The target is [ribosomal protein bS18]-alanine N-acetyltransferase from Calditrichota.

Target sequence: MSDRLTTRYMTVEDLDAVMEIERRVFIDPWSRKSYEFEIIENRYSLPLVLEYAGKIVGYAVVWQVYEEFHIASLAIAPEQQGRGWGKYLLETLLKLADNADYALLEVRPSNTRAIRMYEQFGFTRLGVRKRYYQNGEDALVMRKMLRKL

Starting nanobody, numbered sequentially along the chain: QWQLVESGGGLVQAGGSLRLSCTASGRILGFRAMGWYRQTAGNEREWVAYIIGGRTNNYADSVKGRFTISRDNAKNTVYLQMNSLKPEDTAVYYCAAENFTIDDGVINLTPESWGQGTPVTVSS

Backbone model:
Amino acid sequence: MSDRLTTRYMTVEDLDAVMEIERRVFIDPWSRKSYEFEIIENRYSLPLVLEYAGKIVGYAVVWQVYEEFHIASLAIAPEQQGRGWGKYLLETLLKLADNADYALLEVRPSNTRAIRMYEQFGFTRLGVRKRYYQNGEDALVMRKMLRKL
Amino acid sequence: QWQLVESGGGLVQAGGSLRLSCTASGRILGFRAMGWYRQTAGNEREWVAYIIGGRTNNYADSVKGRFTISRDNAKNTVYLQMNSLKPEDTAVYYCAAENFTIDDGVINLTPESWGQGTPVTVSS
């Protein structure tokens, strides 16, 4: 299992695969240009892909600014969901956050599966950002306090 | 693609300190993995330290407690602060941009690009 799951840097050459997943997973997909910015320009960004047997099966974008590790995007291809790979990717991301004081994310309240996963990892509900998403849905803000200070 | 330039090397007395810099051009480093290596004549390059993501740092046993790796992403620069220098630290020091993979929590680094090197001589 884990011999074939590899997390690595996202490259511009990955974006056809990333965008194919993005448009299927999110009601409100980021644009290709947004991902290009994360790869090329955003100096606070660490964009990553998850591969299985040489195929991109998921990805994430994280931002680290001082004490905050912000999970800005996390996705698993729909046909690969239910295999624990979202949990695997989240665990991997959190290992990269060992110098941060806390991890932070936004999630749609309707995404109850993701919320349950985040709660299992020790995220708690911090607050709400009203009408954060384009469809007018609020964002639930969740935070995990990290052990290192 | 990565053009890495080391600086800050030189001649220093044992017990002294030097701060090496590695500045990238052509691409923004971001929080990508970076490493420092060193090499003496007739030997392979020896890993010294790495920094990855949100300040995940590790050091070779021979330099722990004396060397500190850090980064300043606004300046596109990685540093190696070398304290309590010993004659055995004499080497040409190289920075490298690393590819990495993470498999079951194990970080695997592969140098992708190298700088030209900056010589460090520690006299007794």

Every structure and every effect on binding described here is a computed prediction, not a measurement.

## Candidate 1: positions 53, 99 and 100

What happens when the binder takes G to L at position 53, N to F at position 99 and F to I at position 100? Predicted affinity falls relative to the starting design, which remains the baseline. There, binder F100 rests against target Y9 and L48, binder N99 grazes Y9, and G53 has no steady partner. The candidate cannot be placed reliably on the target, so no single edit can be blamed.

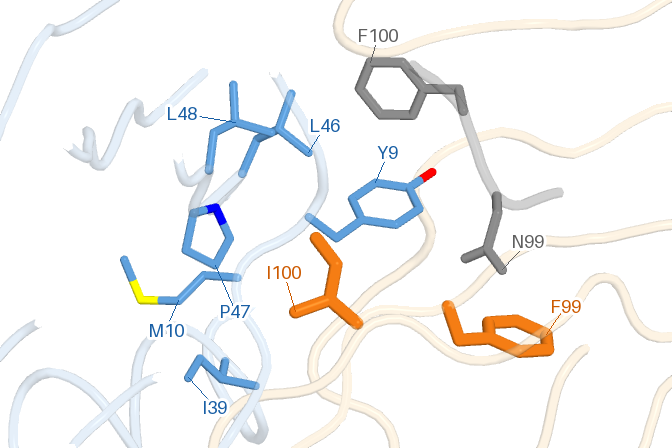
F to I at position 100 and N to F at position 99, overlaid on the baseline pose near target Y9 and L48, with old side chains gray, new ones orange and target residues blue. Each close-up shows one of several predicted models, with close polar atoms joined by dashes; the text counts only contacts that most of the models share.

## Candidate 2: position 105

How does G to D at position 105 fare? It is predicted to be deleterious and is dropped. The binder's glycine only brushes target K95. An aspartate could in principle pair with that lysine, but no dependable pose emerges, and the contacts leave the loss unexplained.

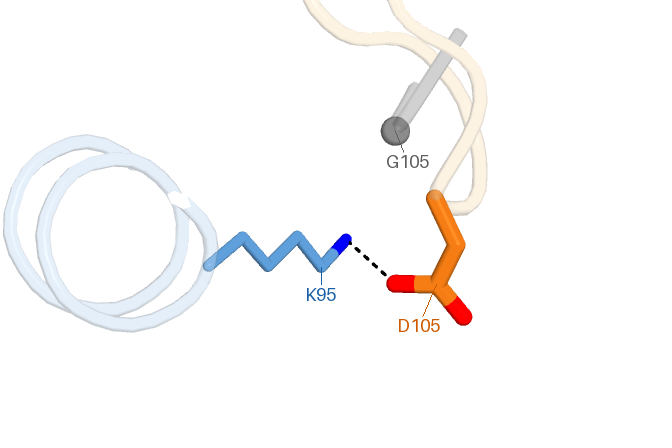
G to D at position 105, beside target K95.

## Candidate 3: position 100

What does F to L at position 100 do alone? Predicted affinity falls, so the baseline stands. The phenylalanine, in the binder's CDR3 loop, lies against target Y9 and L48. A smaller leucine may give this design too little support there, though its pose is too uncertain to tell.

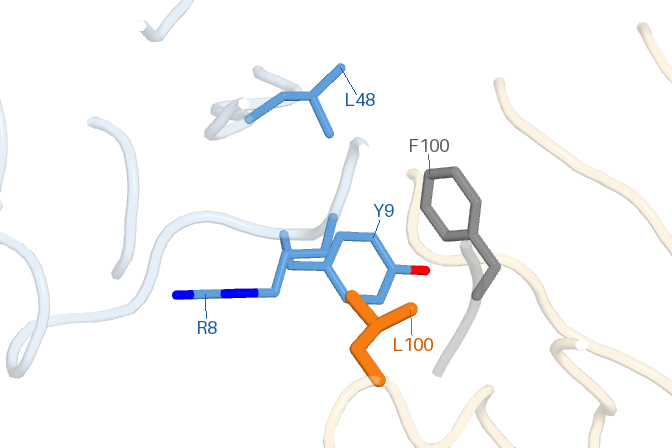
F to L at position 100, overlaid on the baseline pose near target R8, Y9 and L48.

## Candidate 4: position 54

What follows from G to D at position 54, in CDR2? The edit is predicted to be neutral and is not kept. Glycine and aspartate both just skim target Q64, so the added charge finds no real partner. Binder T56 loses its hydrogen bond to target D98 at no apparent cost.

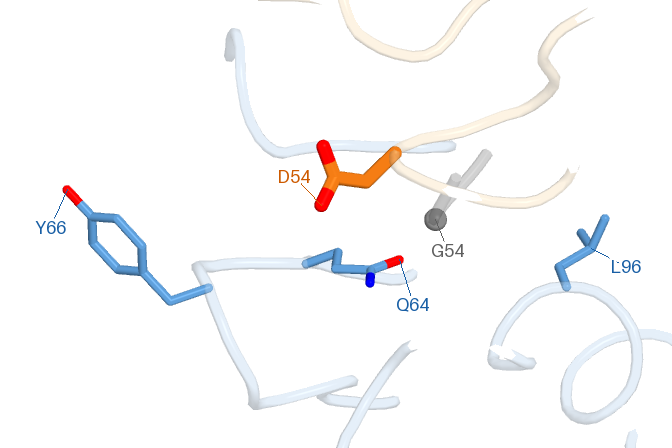
G to D at position 54, with target Q64, Y66 and L96.

## Candidate 5: position 31

How does CDR1 respond to F to N at position 31? Predicted affinity rises sharply, and this candidate becomes the baseline. The phenylalanine leans on target Y44 and Q64. Asparagine still sits against Y44 but also hydrogen-bonds to the backbone of both residues. Its small amide probably satisfies backbone groups that a nonpolar ring can only cover.

Elsewhere, binder R55 gains a salt bridge with target D101 and binder N73 settles against Y44, while binder T56 loses its bond to target D98.

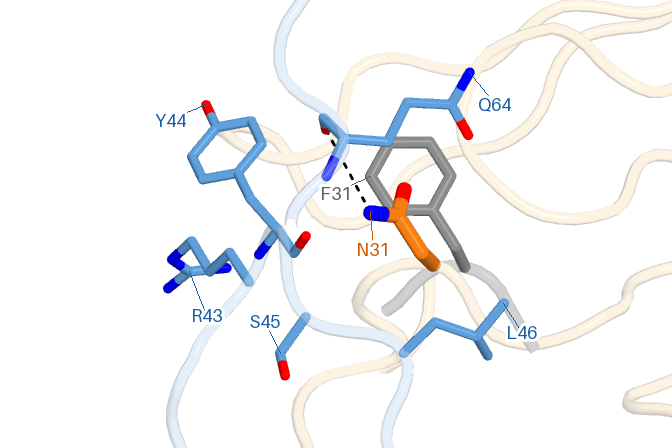
F to N at position 31, among target Y44, S45 and Q64.

## Candidate 6: positions 55, 98 and 100

What comes of combining R to S at position 55, E to A at position 98 and F to L at position 100? The set is predicted to be neutral, leaving the baseline unchanged. Serine gives up the salt bridge with target D101, but hydrogen-bonds to target Q64 and stays bonded to target N99. Alanine loses the backbone hydrogen bond to target Y9, and leucine touches Y9 without L48. Binder T56 and N57 gain contacts with target L96 and N99 respectively, so gains and losses may cancel.

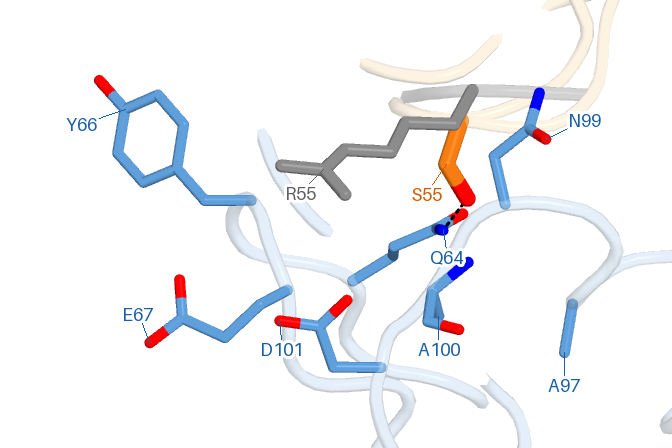
R to S at position 55, near target Q64, N99, A100 and D101.

## Candidate 7: position 100

What does F to L at position 100 do alone on the present baseline? It is predicted to be beneficial and is carried forward. Leucine keeps the contact with target Y9 and lets go of L48, while binder N31 gains a backbone-to-backbone hydrogen bond with target S45.

The same edit lowers predicted affinity in candidate 3, and only position 31 differs between them. Perhaps once N31 anchors CDR1, a smaller side chain here lets the binder seat itself better.

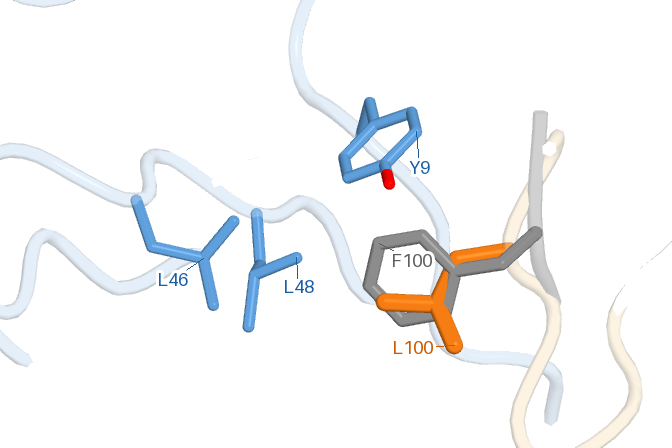
F to L at position 100, with target Y9, L46 and L48.

## Candidate 8: positions 30, 33 and 101

Where do G to R at position 30, A to S at position 33 and T to V at position 101 lead? Predicted affinity falls steeply, and none is kept. Unlike glycine, arginine forms a salt bridge with target E41, and serine adds a hydrogen bond to target Y9. However, valine loosens the contact with target T6, binder I28 leaves target R43, and binder N31 loses its bonds to target S45 and Q64. The new contacts seem not to repay these losses.

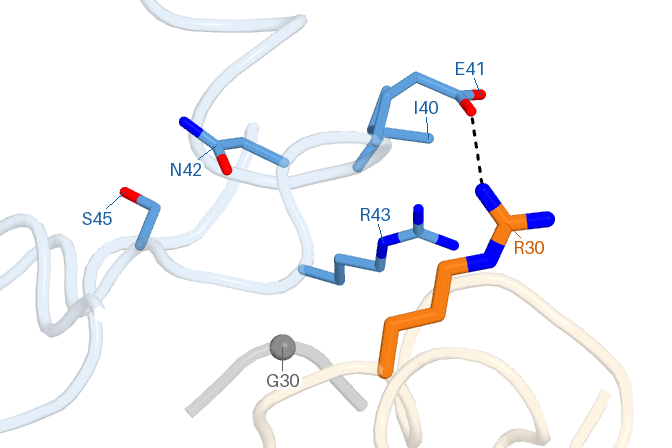
G to R at position 30, near target E41, R43 and S45.

## Candidate 9: position 100

What is the effect of L to N at position 100? It is predicted to be strongly deleterious and is discarded. The binder adopts another pose, where asparagine hydrogen-bonds to target E68 and lies against target Y102. Leucine's contact with target Y9 is gone, suggesting that a small polar group suits that aromatic surface poorly.

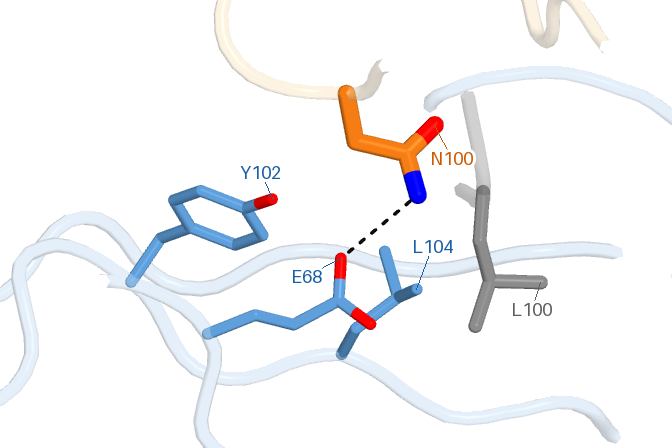
L to N at position 100, with the binders overlaid near target E68, Y102 and L104.

## Candidate 10: position 100

And L to K at position 100? Predicted affinity falls a long way, so leucine stays. The pose again changes: in place of leucine's contact with target Y9, lysine forms a salt bridge with target E68 and sits near the like charge of target R129. A charged tip probably fits the original nonpolar patch badly.

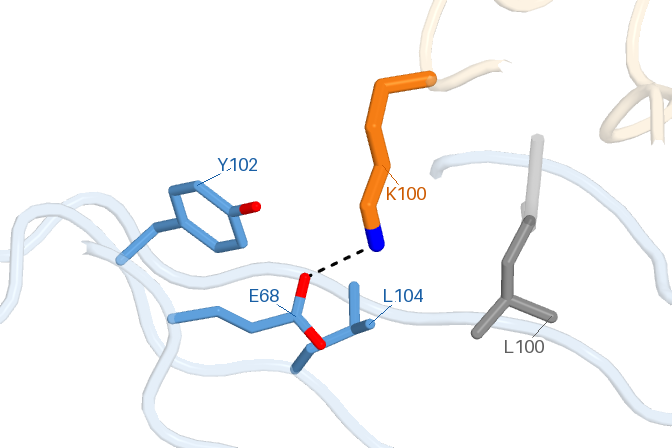
L to K at position 100, with the binders overlaid near target E68, Y102 and L104.

## Candidate 11: positions 32, 56 and 100

How do R to V at position 32, T to L at position 56 and L to W at position 100 fare together? They are predicted to be highly deleterious, and the baseline holds. In it, binder R32 and L100 touch target Y9, while R32 and T56 hydrogen-bond to the backbones of target I39 and L96 respectively. The candidate has no trustworthy pose. Lost polar groups or tryptophan's bulk could be responsible, but the edits cannot be separated.

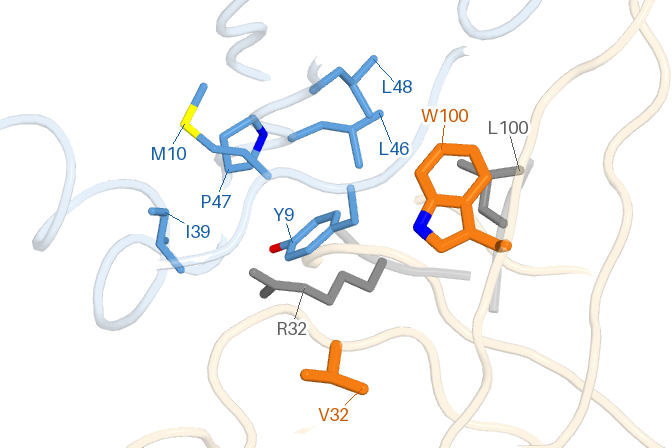
L to W at position 100 and R to V at position 32, near target Y9, I39 and L48.

## Candidate 12: positions 28, 31 and 52

What about I to D at position 28, N to V at position 31 and I to Y at position 52? Predicted affinity drops sharply, and the set is left behind. Aspartate adds a salt bridge with target R43, and tyrosine meets target L96 as isoleucine does. Valine still touches target Y44, but trades the bonds to Y44, S45 and Q64 for a backbone bond with R43. Binder T56 and N73 also lose contacts. The missing amide at position 31 is a plausible cause, though not isolated here.

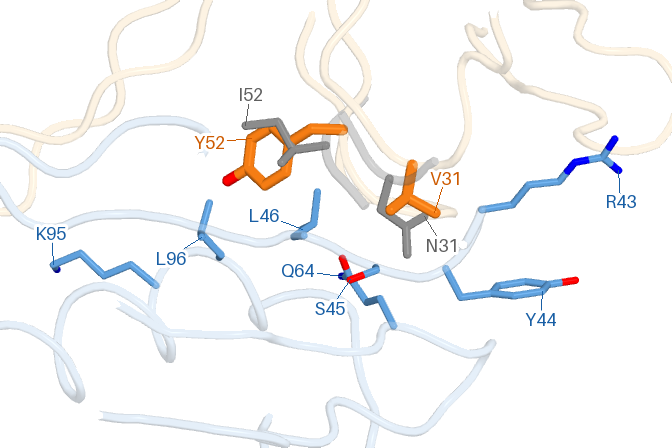
N to V at position 31 and I to Y at position 52, with target R43, Y44, Q64 and L96.

## Candidate 13: position 55

What happens with R to G at position 55? A large fall in predicted affinity keeps arginine in the baseline. Arginine hydrogen-bonds with target N99 and pairs with target D101, whereas glycine makes a backbone bond with target R43 instead. Binder N31 also loses its bond to target S45. Since serine is tolerated within candidate 6, the cause may be the lost hold on N99 or glycine's flexibility, more than the missing charge.

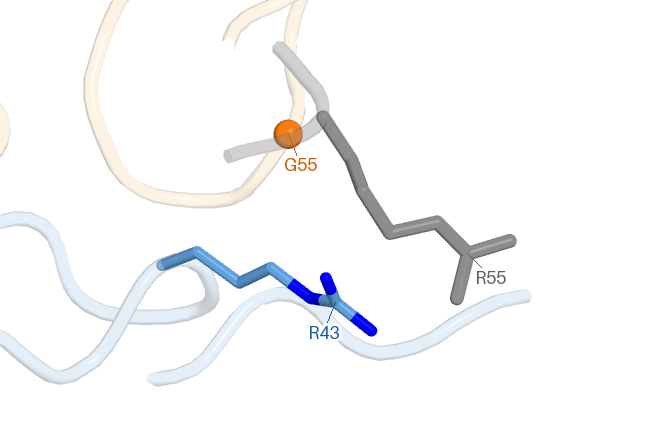
R to G at position 55, with the binders overlaid beside target R43.

## Candidate 14: positions 28, 53 and 56

What results from I to W at position 28, G to L at position 53 and T to H at position 56? The combination is predicted to be strongly beneficial and becomes the baseline. Tryptophan extends the contact with target R43 to E41. Where glycine hardly reaches target Q64, leucine nestles among L46, Q64, F69 and L96. Histidine replaces threonine's bond to the target L96 backbone with bonds to the K95 backbone and D98, while resting on L96.

Filling a largely nonpolar hollow with leucine is an appealing explanation, but the edits share the credit. That leucine also appears in candidate 1, whose predicted affinity falls.

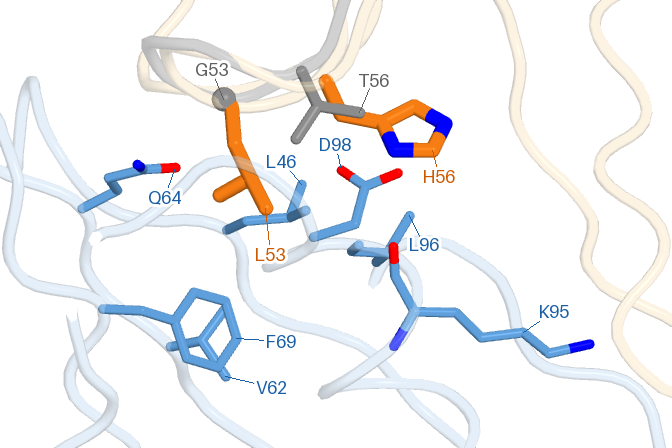
T to H at position 56 and G to L at position 53, among target L46, Q64, F69, K95, L96 and D98.

## Candidate 15: position 31

How does N to T at position 31 compare? Predicted affinity falls heavily, so asparagine remains. Threonine touches target Y44 and S45 and bonds to the S45 backbone, but lacks the bonds to the Y44 and Q64 backbones. Binder N73 and A74 also lose contacts around target R43. Polarity alone seems insufficient without the amide's reach and geometry.

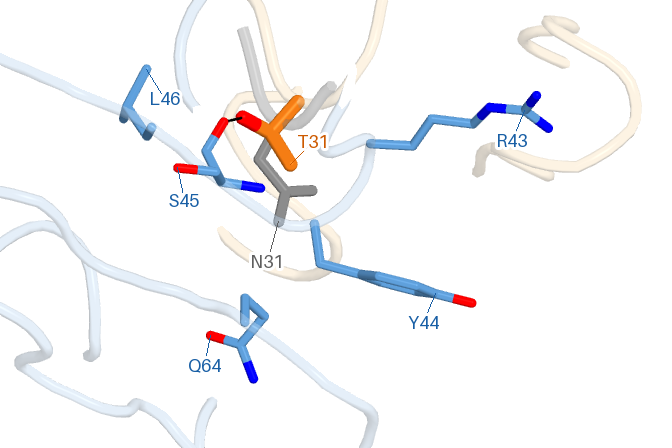
N to T at position 31, with target R43, Y44, S45 and Q64.

## Candidate 16: position 28

What does W to Y at position 28 bring? Predicted affinity is essentially unchanged, and tryptophan is retained. Both rings lie against target E41 and R43, and tyrosine adds a hydrogen bond to R43. The shared aromatic surface appears to matter more than that bond.

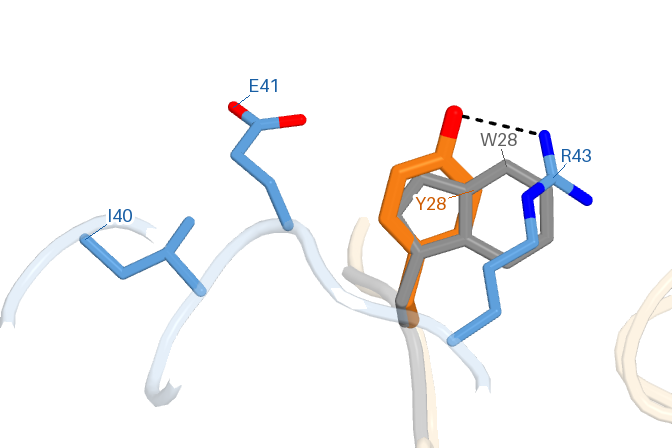
W to Y at position 28, beside target I40, E41 and R43.

## Candidate 17: position 30

How does the binder take G to Y at position 30? The edit is predicted to be deleterious and is not adopted. Glycine lightly skirts target N42 through S45, whereas tyrosine presses on E41 and R43. Next door, binder N31 loses its packing against target Y44 and its bonds to S45 and Q64. As in candidate 8, a large side chain here seems to dislodge its neighbor.

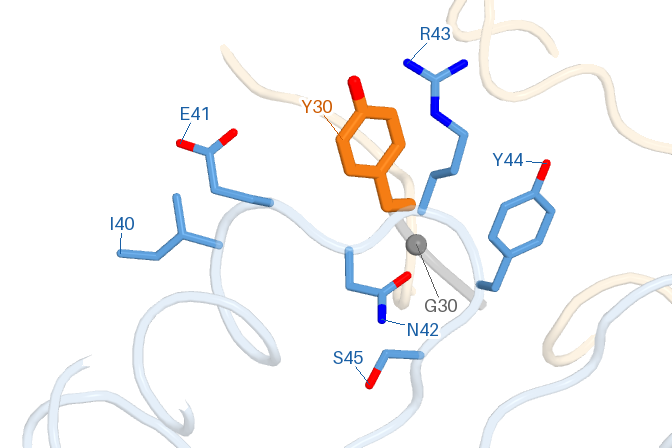
G to Y at position 30, near target E41, R43, Y44 and S45.

## What the target wants

Candidate 14 is the best design overall, with predicted affinity far above the start. It carries I to W at position 28, F to N at position 31, G to L at position 53, T to H at position 56 and F to L at position 100.

Its sequence: QWQLVESGGGLVQAGGSLRLSCTASGRWLGNRAMGWYRQTAGNEREWVAYIILGRHNNYADSVKGRFTISRDNAKNTVYLQMNSLKPEDTAVYYCAAENLTIDDGVINLTPESWGQGTPVTVSS

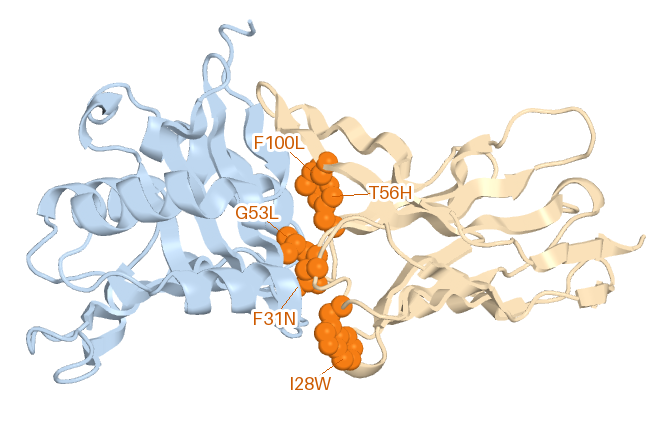
The whole final complex, with the target pale blue, the binder pale orange and the side chains that differ from the start as orange spheres.

In CDR1, the predictions favor asparagine at position 31, bonding to the target backbone at Y44, S45 and Q64. They pair it with glycine at position 30 and an aromatic ring at position 28 against target E41 and R43.

In CDR2, they favor leucine at position 53 against target L46, F69 and L96, together with histidine at position 56 by target K95 and D98. Position 55 does best when it holds target N99, as arginine does while also reaching D101.

In CDR3, they favor a medium-sized nonpolar side chain at position 100, with leucine preferred once N31 is present. It joins binder R32, A33 and E98 around target Y9, while the unedited binder I102 rests on target T92 and L96.

The predictions disfavor bulk at position 30, replacing the amide at position 31, glycine at position 55, asparagine or lysine at position 100, and aspartate at position 105. A new salt bridge is not predicted to pay when it comes at the expense of the hydrogen bonds around binder N31.